Q: What surface of the target, a GIY-YIG nuclease family protein from an unclassified Curtobacterium, does this nanobody cover?

A: It covers a loop, the neighbouring strands, and one face of a helix with the loop that follows. Structures and binding outcomes here all come from computer prediction, not laboratory measurement.

Q: The target sequence is: MPLSSDERKTYRVYALVDPTNGVPYYVGQTANTLANRRQDHVRKSGNTRKGTWVRGLLSNHLEPQIVLLEELTGHRRDAYEREAYWIRKLRDEGQPLLN

The starting binder is: QVQLQESGGGLVQAGGSLRLSCAASGRTSGIINRAWFRQTPGKEREFVAAILLSMDFRLYADSVKGRLTISRGNAKNTVSLQMNVLKPDDTAVYYCAAVERNSGGLTQYWGQGTQVTVSS

Numbering runs sequentially along each chain, without an antibody scheme. In trial 1, binder Leu59 in CDR2 rests on target Val17 and Val67, and Leu106 in CDR3 on target Val23 and Pro96. Do p.Leu59Val and p.Leu106Ile give better predicted affinity?

A: No, about equal, so the start remains the working design. Val59 keeps both partners, while Ile106 moves to target Asn21. Similar hydrophobic side chains seem tolerable here, at least as a pair.

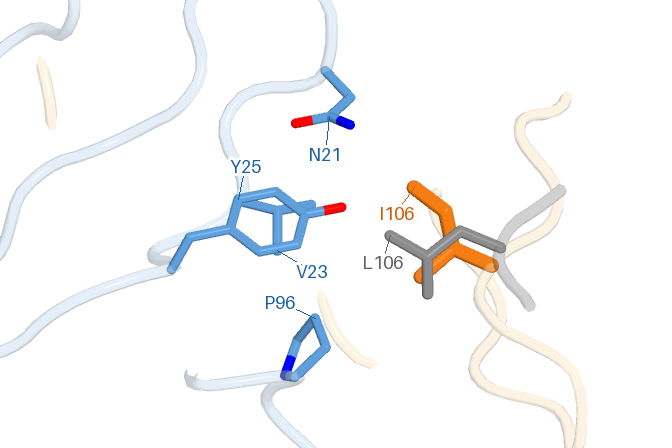
The p.Leu106Ile site with target Asn21, Val23, Tyr25 and Pro96, showing the old side chain in gray, the new in orange and the target in blue. Dashes in these pictures mark polar contacts in a single prediction; the text follows the consensus of the predictions, so the two can differ.

Q: Trial 2 combines p.Ser54Ile and p.Met55Val in CDR2. Ser54 hydrogen-bonds to target Glu93, and Met55 lies against the target helix at Trp86, Lys89, Leu90 and Glu93. Does predicted binding go down?

A: Yes, it goes down. Ile54 touches Glu93 but cannot replace the hydroxyl's bond, and the shorter Val55 loses Glu93, including a backbone hydrogen bond. Either loss could matter.

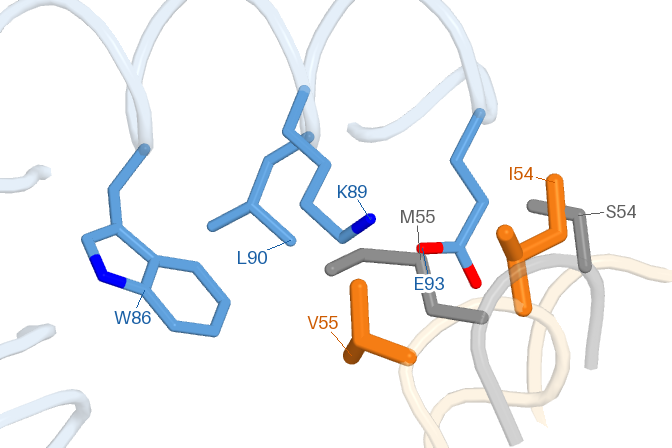
Mutations p.Ser54Ile and p.Met55Val with target Trp86, Lys89, Leu90 and Glu93.

Q: In trial 3, binder Val99 in CDR3 contacts target Val23. Is it correct that p.Val99Ile is predicted to outperform the working design?

A: Correct, and it joins the working design. Ile99 still contacts Val23. No new partner explains the gain, though the extra methylene may fill the space more snugly.

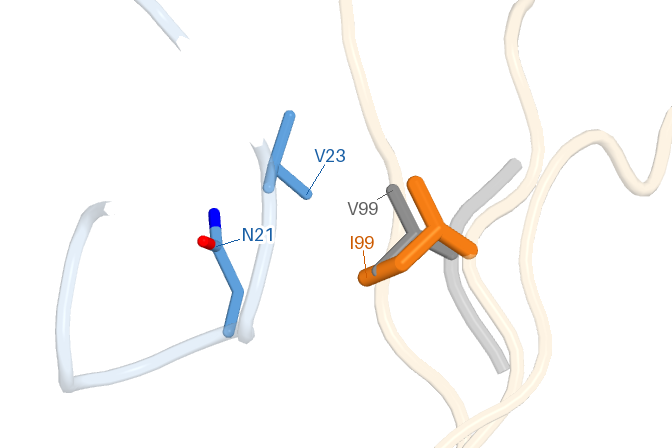
Mutation p.Val99Ile with target Asn21 and Val23.

Q: Trial 4 replaces that Ile99, beside target Val23. Should I expect p.Ile99Tyr to boost binding?

A: No, expect a steep decline. Tyr99 touches Val23 and hydrogen-bonds to the backbone of target Asn21, but binder Gln108 loses its contact with Asn21. The ring is probably too bulky here.

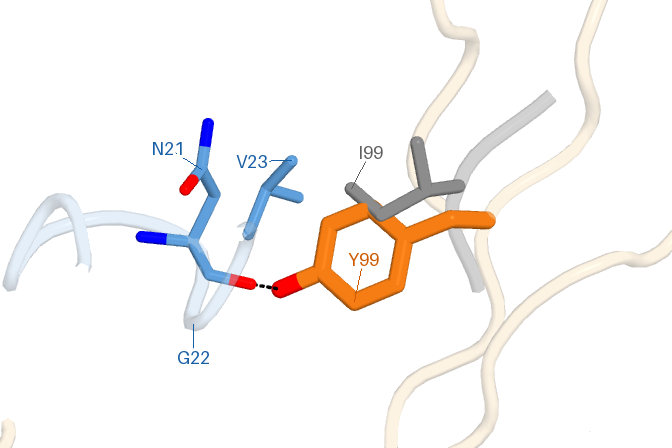
Mutation p.Ile99Tyr with target Asn21, Gly22 and Val23.

Q: Trial 5 pairs p.Asn33Arg in CDR1 with p.Ser54Thr. The old residues hydrogen-bond to target Gln95 and Glu93, respectively. Does the variant gain or lose predicted affinity?

A: It loses a great deal. The model cannot place the binder reliably, so there are no new contacts to interpret. The long arginine may not fit, but the mutations' effects cannot be separated.

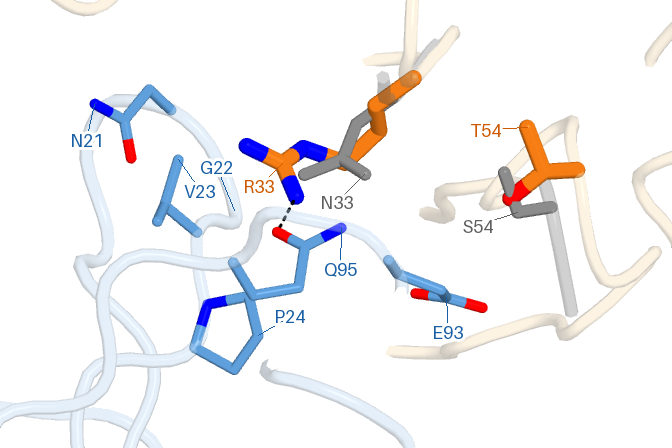
Mutations p.Asn33Arg and p.Ser54Thr with target Asn21 to Pro24, Glu93 and Gln95.

Q: Trial 6 makes p.Leu52Ile and p.Arg58Ala in CDR2. Leu52 touches target Pro24 and Gln95, while Arg58 has no consistent partner. Does the pair improve predicted binding, or is it a liability?

A: It improves predicted binding, and both mutations enter the working design. Ile52 keeps Gln95, binder Leu59 picks up Pro24, and Ala58 stays clear of the target. CDR2 may settle more comfortably, though neither mutation can be credited alone.

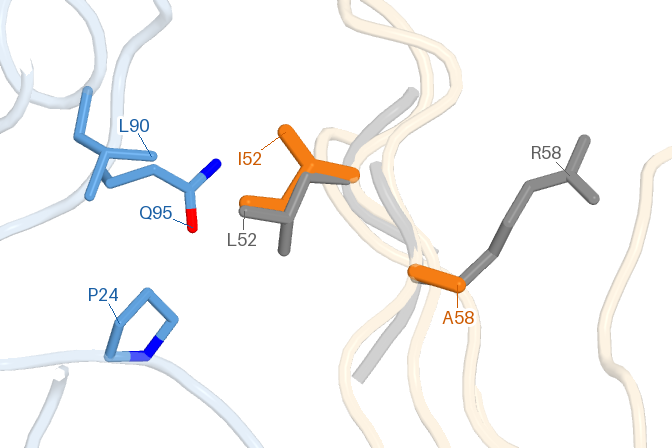
Mutations p.Leu52Ile and p.Arg58Ala with target Pro24, Leu90 and Gln95.

Q: In trial 7, binder Ile52 meets target Gln95, and Phe57 lies against target Leu69 and Trp86. Do p.Ile52Met and p.Phe57Tyr give better predicted affinity?

A: No, far poorer. Met52 additionally reaches target Leu90, and Tyr57 adds a hydrogen bond to the Leu69 backbone. These added contacts do not explain the decline.

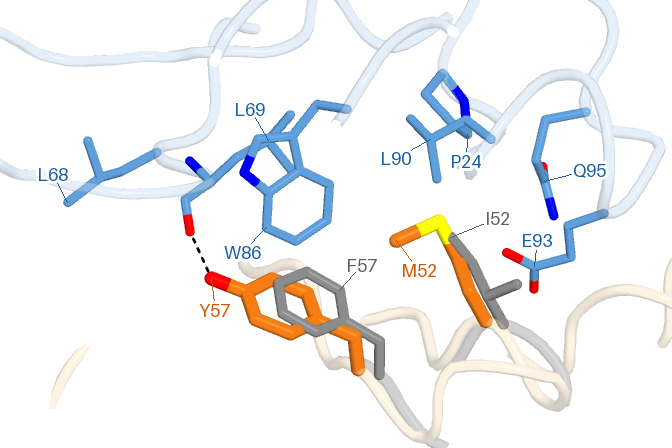
Mutations p.Ile52Met and p.Phe57Tyr with target Pro24, Leu69, Trp86, Leu90 and Gln95.

Q: Trial 8 changes only Ile52, next to target Gln95. After p.Ile52Thr, does modelled binding go down?

A: Yes, sharply. Thr52 only grazes Gln95, the binder shifts, and its Phe37, Phe47 and Met55 each lose a partner. Threonine branches like isoleucine but is smaller and polar, suggesting that hydrophobic bulk here helps seat the binder.

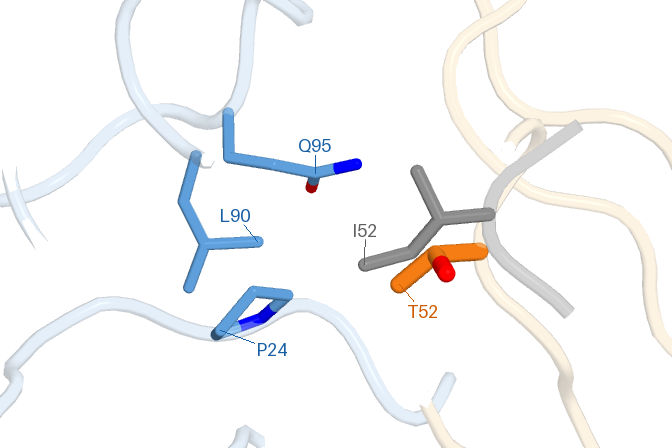
Mutation p.Ile52Thr with target Pro24, Leu90 and Gln95.

Q: Trial 9 changes binder Asn33, which hydrogen-bonds to target Gln95. Is p.Asn33Tyr predicted to outperform the working design?

A: No, it underperforms by a wide margin. Tyr33 bonds to the backbone of target Gly22 instead and presses against Pro24. Binder Ile52 and Leu59 lose Gln95 and Pro24, respectively, so the ring probably crowds its neighbours.

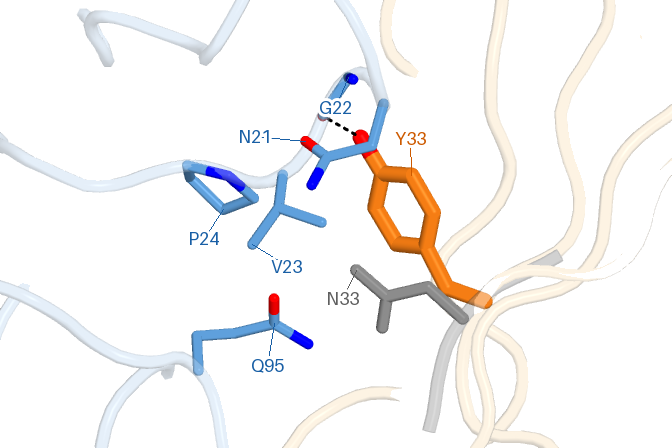
Mutation p.Asn33Tyr with target Asn21 to Pro24 and Gln95.

Q: In trial 10, binder Met55 nestles among target Trp86, Lys89, Leu90 and Glu93. Should I expect a boost from p.Met55Arg?

A: No, expect a large decline. Arg55 loses that packing and brings its positive charge close to Lys89. Repulsion and lost hydrophobic contact probably both count, despite the acidic Glu93 nearby.

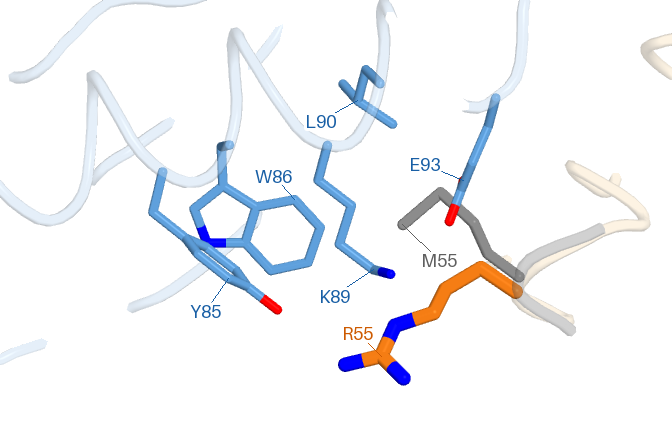
Mutation p.Met55Arg with target Tyr85, Trp86, Lys89, Leu90 and Glu93.

Q: Trial 11 takes p.Phe57Tyr alone, where the binder's phenylalanine contacts target Leu69 and Trp86. Does it gain or lose predicted affinity?

A: It loses heavily. Tyr57 leaves both partners and merely brushes target Leu68. The hydroxyl seems ill suited to this hydrophobic patch, even when it finds a hydrogen bond as in trial 7. This mutation could account for that earlier decline, leaving Met52 unjudged.

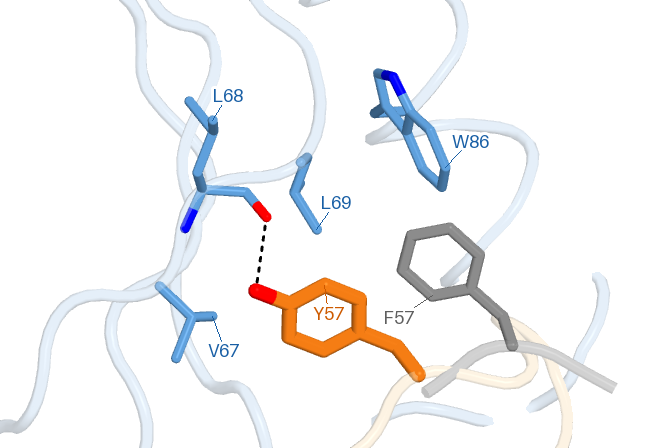
Mutation p.Phe57Tyr with target Val67, Leu68, Leu69 and Trp86.

Q: Trial 12 isolates p.Ser54Ile, replacing the serine that bonds to target Glu93. Is that a predicted improvement or a liability?

A: It is a serious liability. Ile54 still touches Glu93, but offers the carboxylate a hydrocarbon in place of a hydrogen-bond donor, probably a poor exchange.

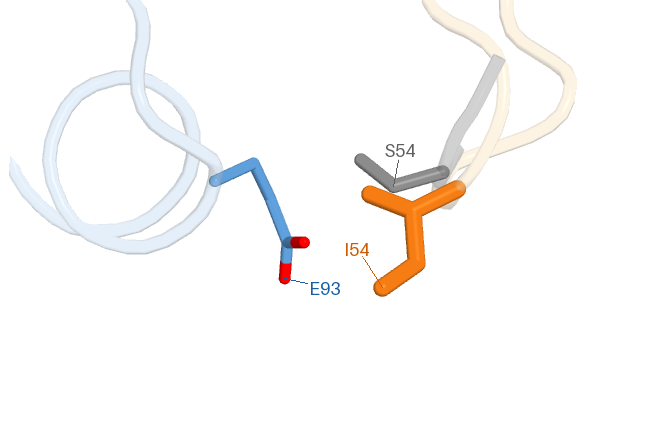
Mutation p.Ser54Ile with target Glu93.

Q: In trial 13, binder Ile99 now touches target Asn21 and Val23, and Leu106 also touches Val23. Do p.Ile99Val and p.Leu106Ser give better predicted affinity?

A: No, poorer. Val99 keeps only Val23, and Ser106 makes no lasting contact. Both reduce the hydrophobic cover over this loop. The reversal of trial 3 may explain the drop, so serine's share is uncertain.

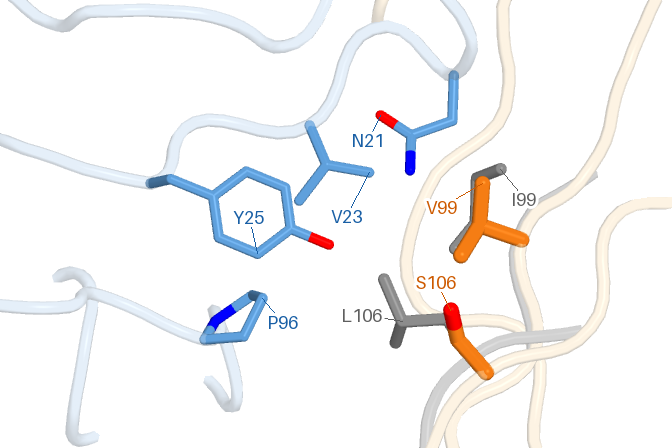
Mutations p.Ile99Val and p.Leu106Ser with target Asn21, Val23, Tyr25 and Pro96.

Q: Trial 14 brings p.Asn33Val and p.Ala50Asn. Asn33 bonds to target Gln95, and Ala50 in CDR2 skims target Gly22. Does predicted binding go down?

A: Yes, a long way. Val33 loses the bond and makes only faint contacts, while Asn50 bonds to the backbone of target Asn21 and Gly22. The new bonds apparently do not compensate, or Asn50 itself may be cramped.

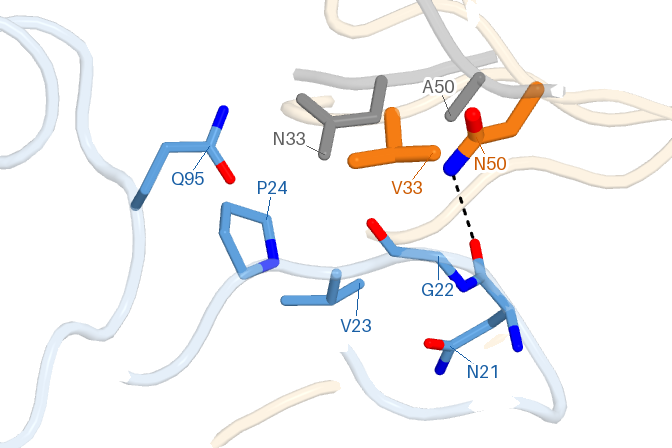
Mutations p.Asn33Val and p.Ala50Asn with target Asn21 to Pro24 and Gln95.

Q: Trial 15 combines p.Ile52Ala and p.Gln108His. Ile52 contacts target Gln95, while Gln108 in CDR3 bonds to the backbone of target Thr20 and touches Asn21. Is the variant predicted to outperform the working design?

A: No, it falls far short. Ala52 scarcely reaches Glu93 and Gln95, and His108 loses the bond and only brushes Asn21. Shrinking position 52 may hurt, as trial 8 suggests, but so may the lost bond.

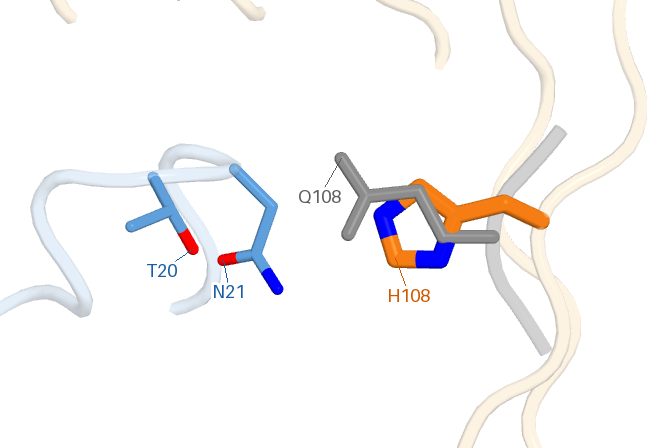
Mutation p.Gln108His with target Thr20 and Asn21.

Q: In trial 16, binder Ser54 bonds to target Glu93, and Leu59 rests on target Pro24 and Val67. Should I expect p.Ser54Lys and p.Leu59Gln to boost binding?

A: No, expect a major decline. Lys54 touches Glu93 without forming a salt bridge, and Gln59 keeps only Val67. The missing hydrogen bond and a polar group on a hydrophobic patch are both plausible causes.

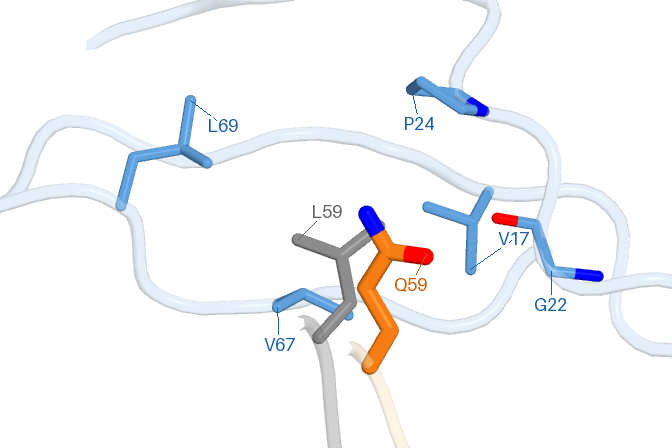
Mutation p.Leu59Gln with target Val17, Gly22, Pro24, Val67 and Leu69.

Q: Trial 17 makes p.Ile32Trp and p.Leu106Tyr. Ile32 in CDR1 lightly touches target Gly94 and Gln95, and Leu106 contacts target Val23. Does predicted affinity rise or fall?

A: It falls steeply. Trp32 leans on Gln95, and Tyr106 trades Val23 for target Pro96. Either ring may be too large, or leaving Val23 may be costly.

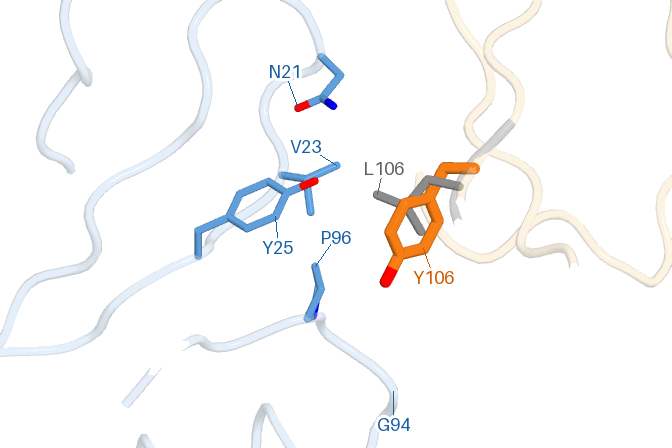
Mutation p.Leu106Tyr with target Asn21, Val23, Tyr25, Gly94 and Pro96.

Q: Trial 18 replaces binder Ser54, the partner of target Glu93. Does p.Ser54Tyr improve predicted binding, or is it a liability?

A: It is a liability, though milder than isoleucine. Tyr54 hardly touches Glu93. Its hydroxyl probably sits too far from the backbone to recreate serine's bond.

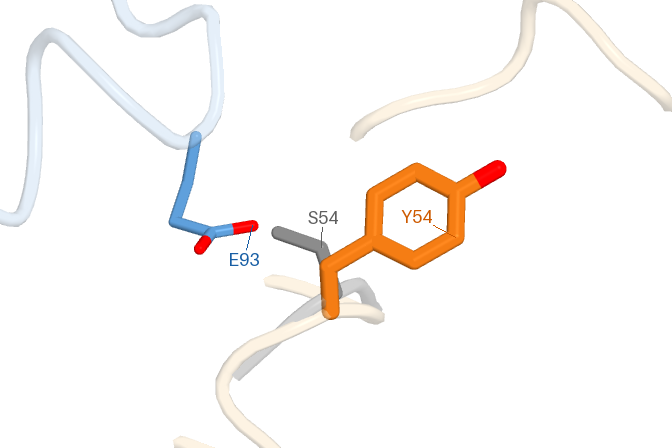
Mutation p.Ser54Tyr with target Glu93.

Q: Which design is best overall?

A: The working design from trial 6, carrying p.Leu52Ile, p.Arg58Ala and p.Val99Ile. It is predicted to bind far better than the start, with a confidently modelled interface.

Its sequence is: QVQLQESGGGLVQAGGSLRLSCAASGRTSGIINRAWFRQTPGKEREFVAAIILSMDFALYADSVKGRLTISRGNAKNTVSLQMNVLKPDDTAVYYCAAIERNSGGLTQYWGQGTQVTVSS

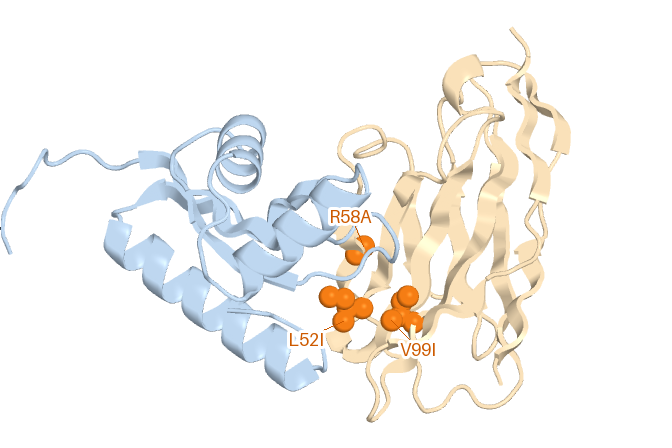
The whole final complex, with the target pale blue, the binder pale orange and side chains that differ from the start as orange spheres.

Q: What does this target want from a binder?

A: The predictions favor close-fitting hydrophobic side chains. Binder Ile99 and Leu106 cover target Val23, Ile52 meets Gln95, and Leu59 spans Pro24 and Val67. Met55 lies along the target helix, and Phe57 bridges Leu69 and Trp86. Framework Phe37 and Phe47 also contact the target's Thr20 to Gly22 loop, though neither is varied.

They also favor keeping the hydrogen bonds from the small polar Asn33 and Ser54 to target Gln95 and Glu93. Binder Gln108 and Arg101 bond to the target backbone at Thr20 and Gly94, but neither is tested alone.

They disfavor tyrosine at binder positions 33, 54, 57 and 99, a small polar residue at 52, isoleucine at 54, and positive charge at 55 beside target Lys89. A new hydrogen bond is no guarantee of better predicted binding, especially when it displaces existing packing.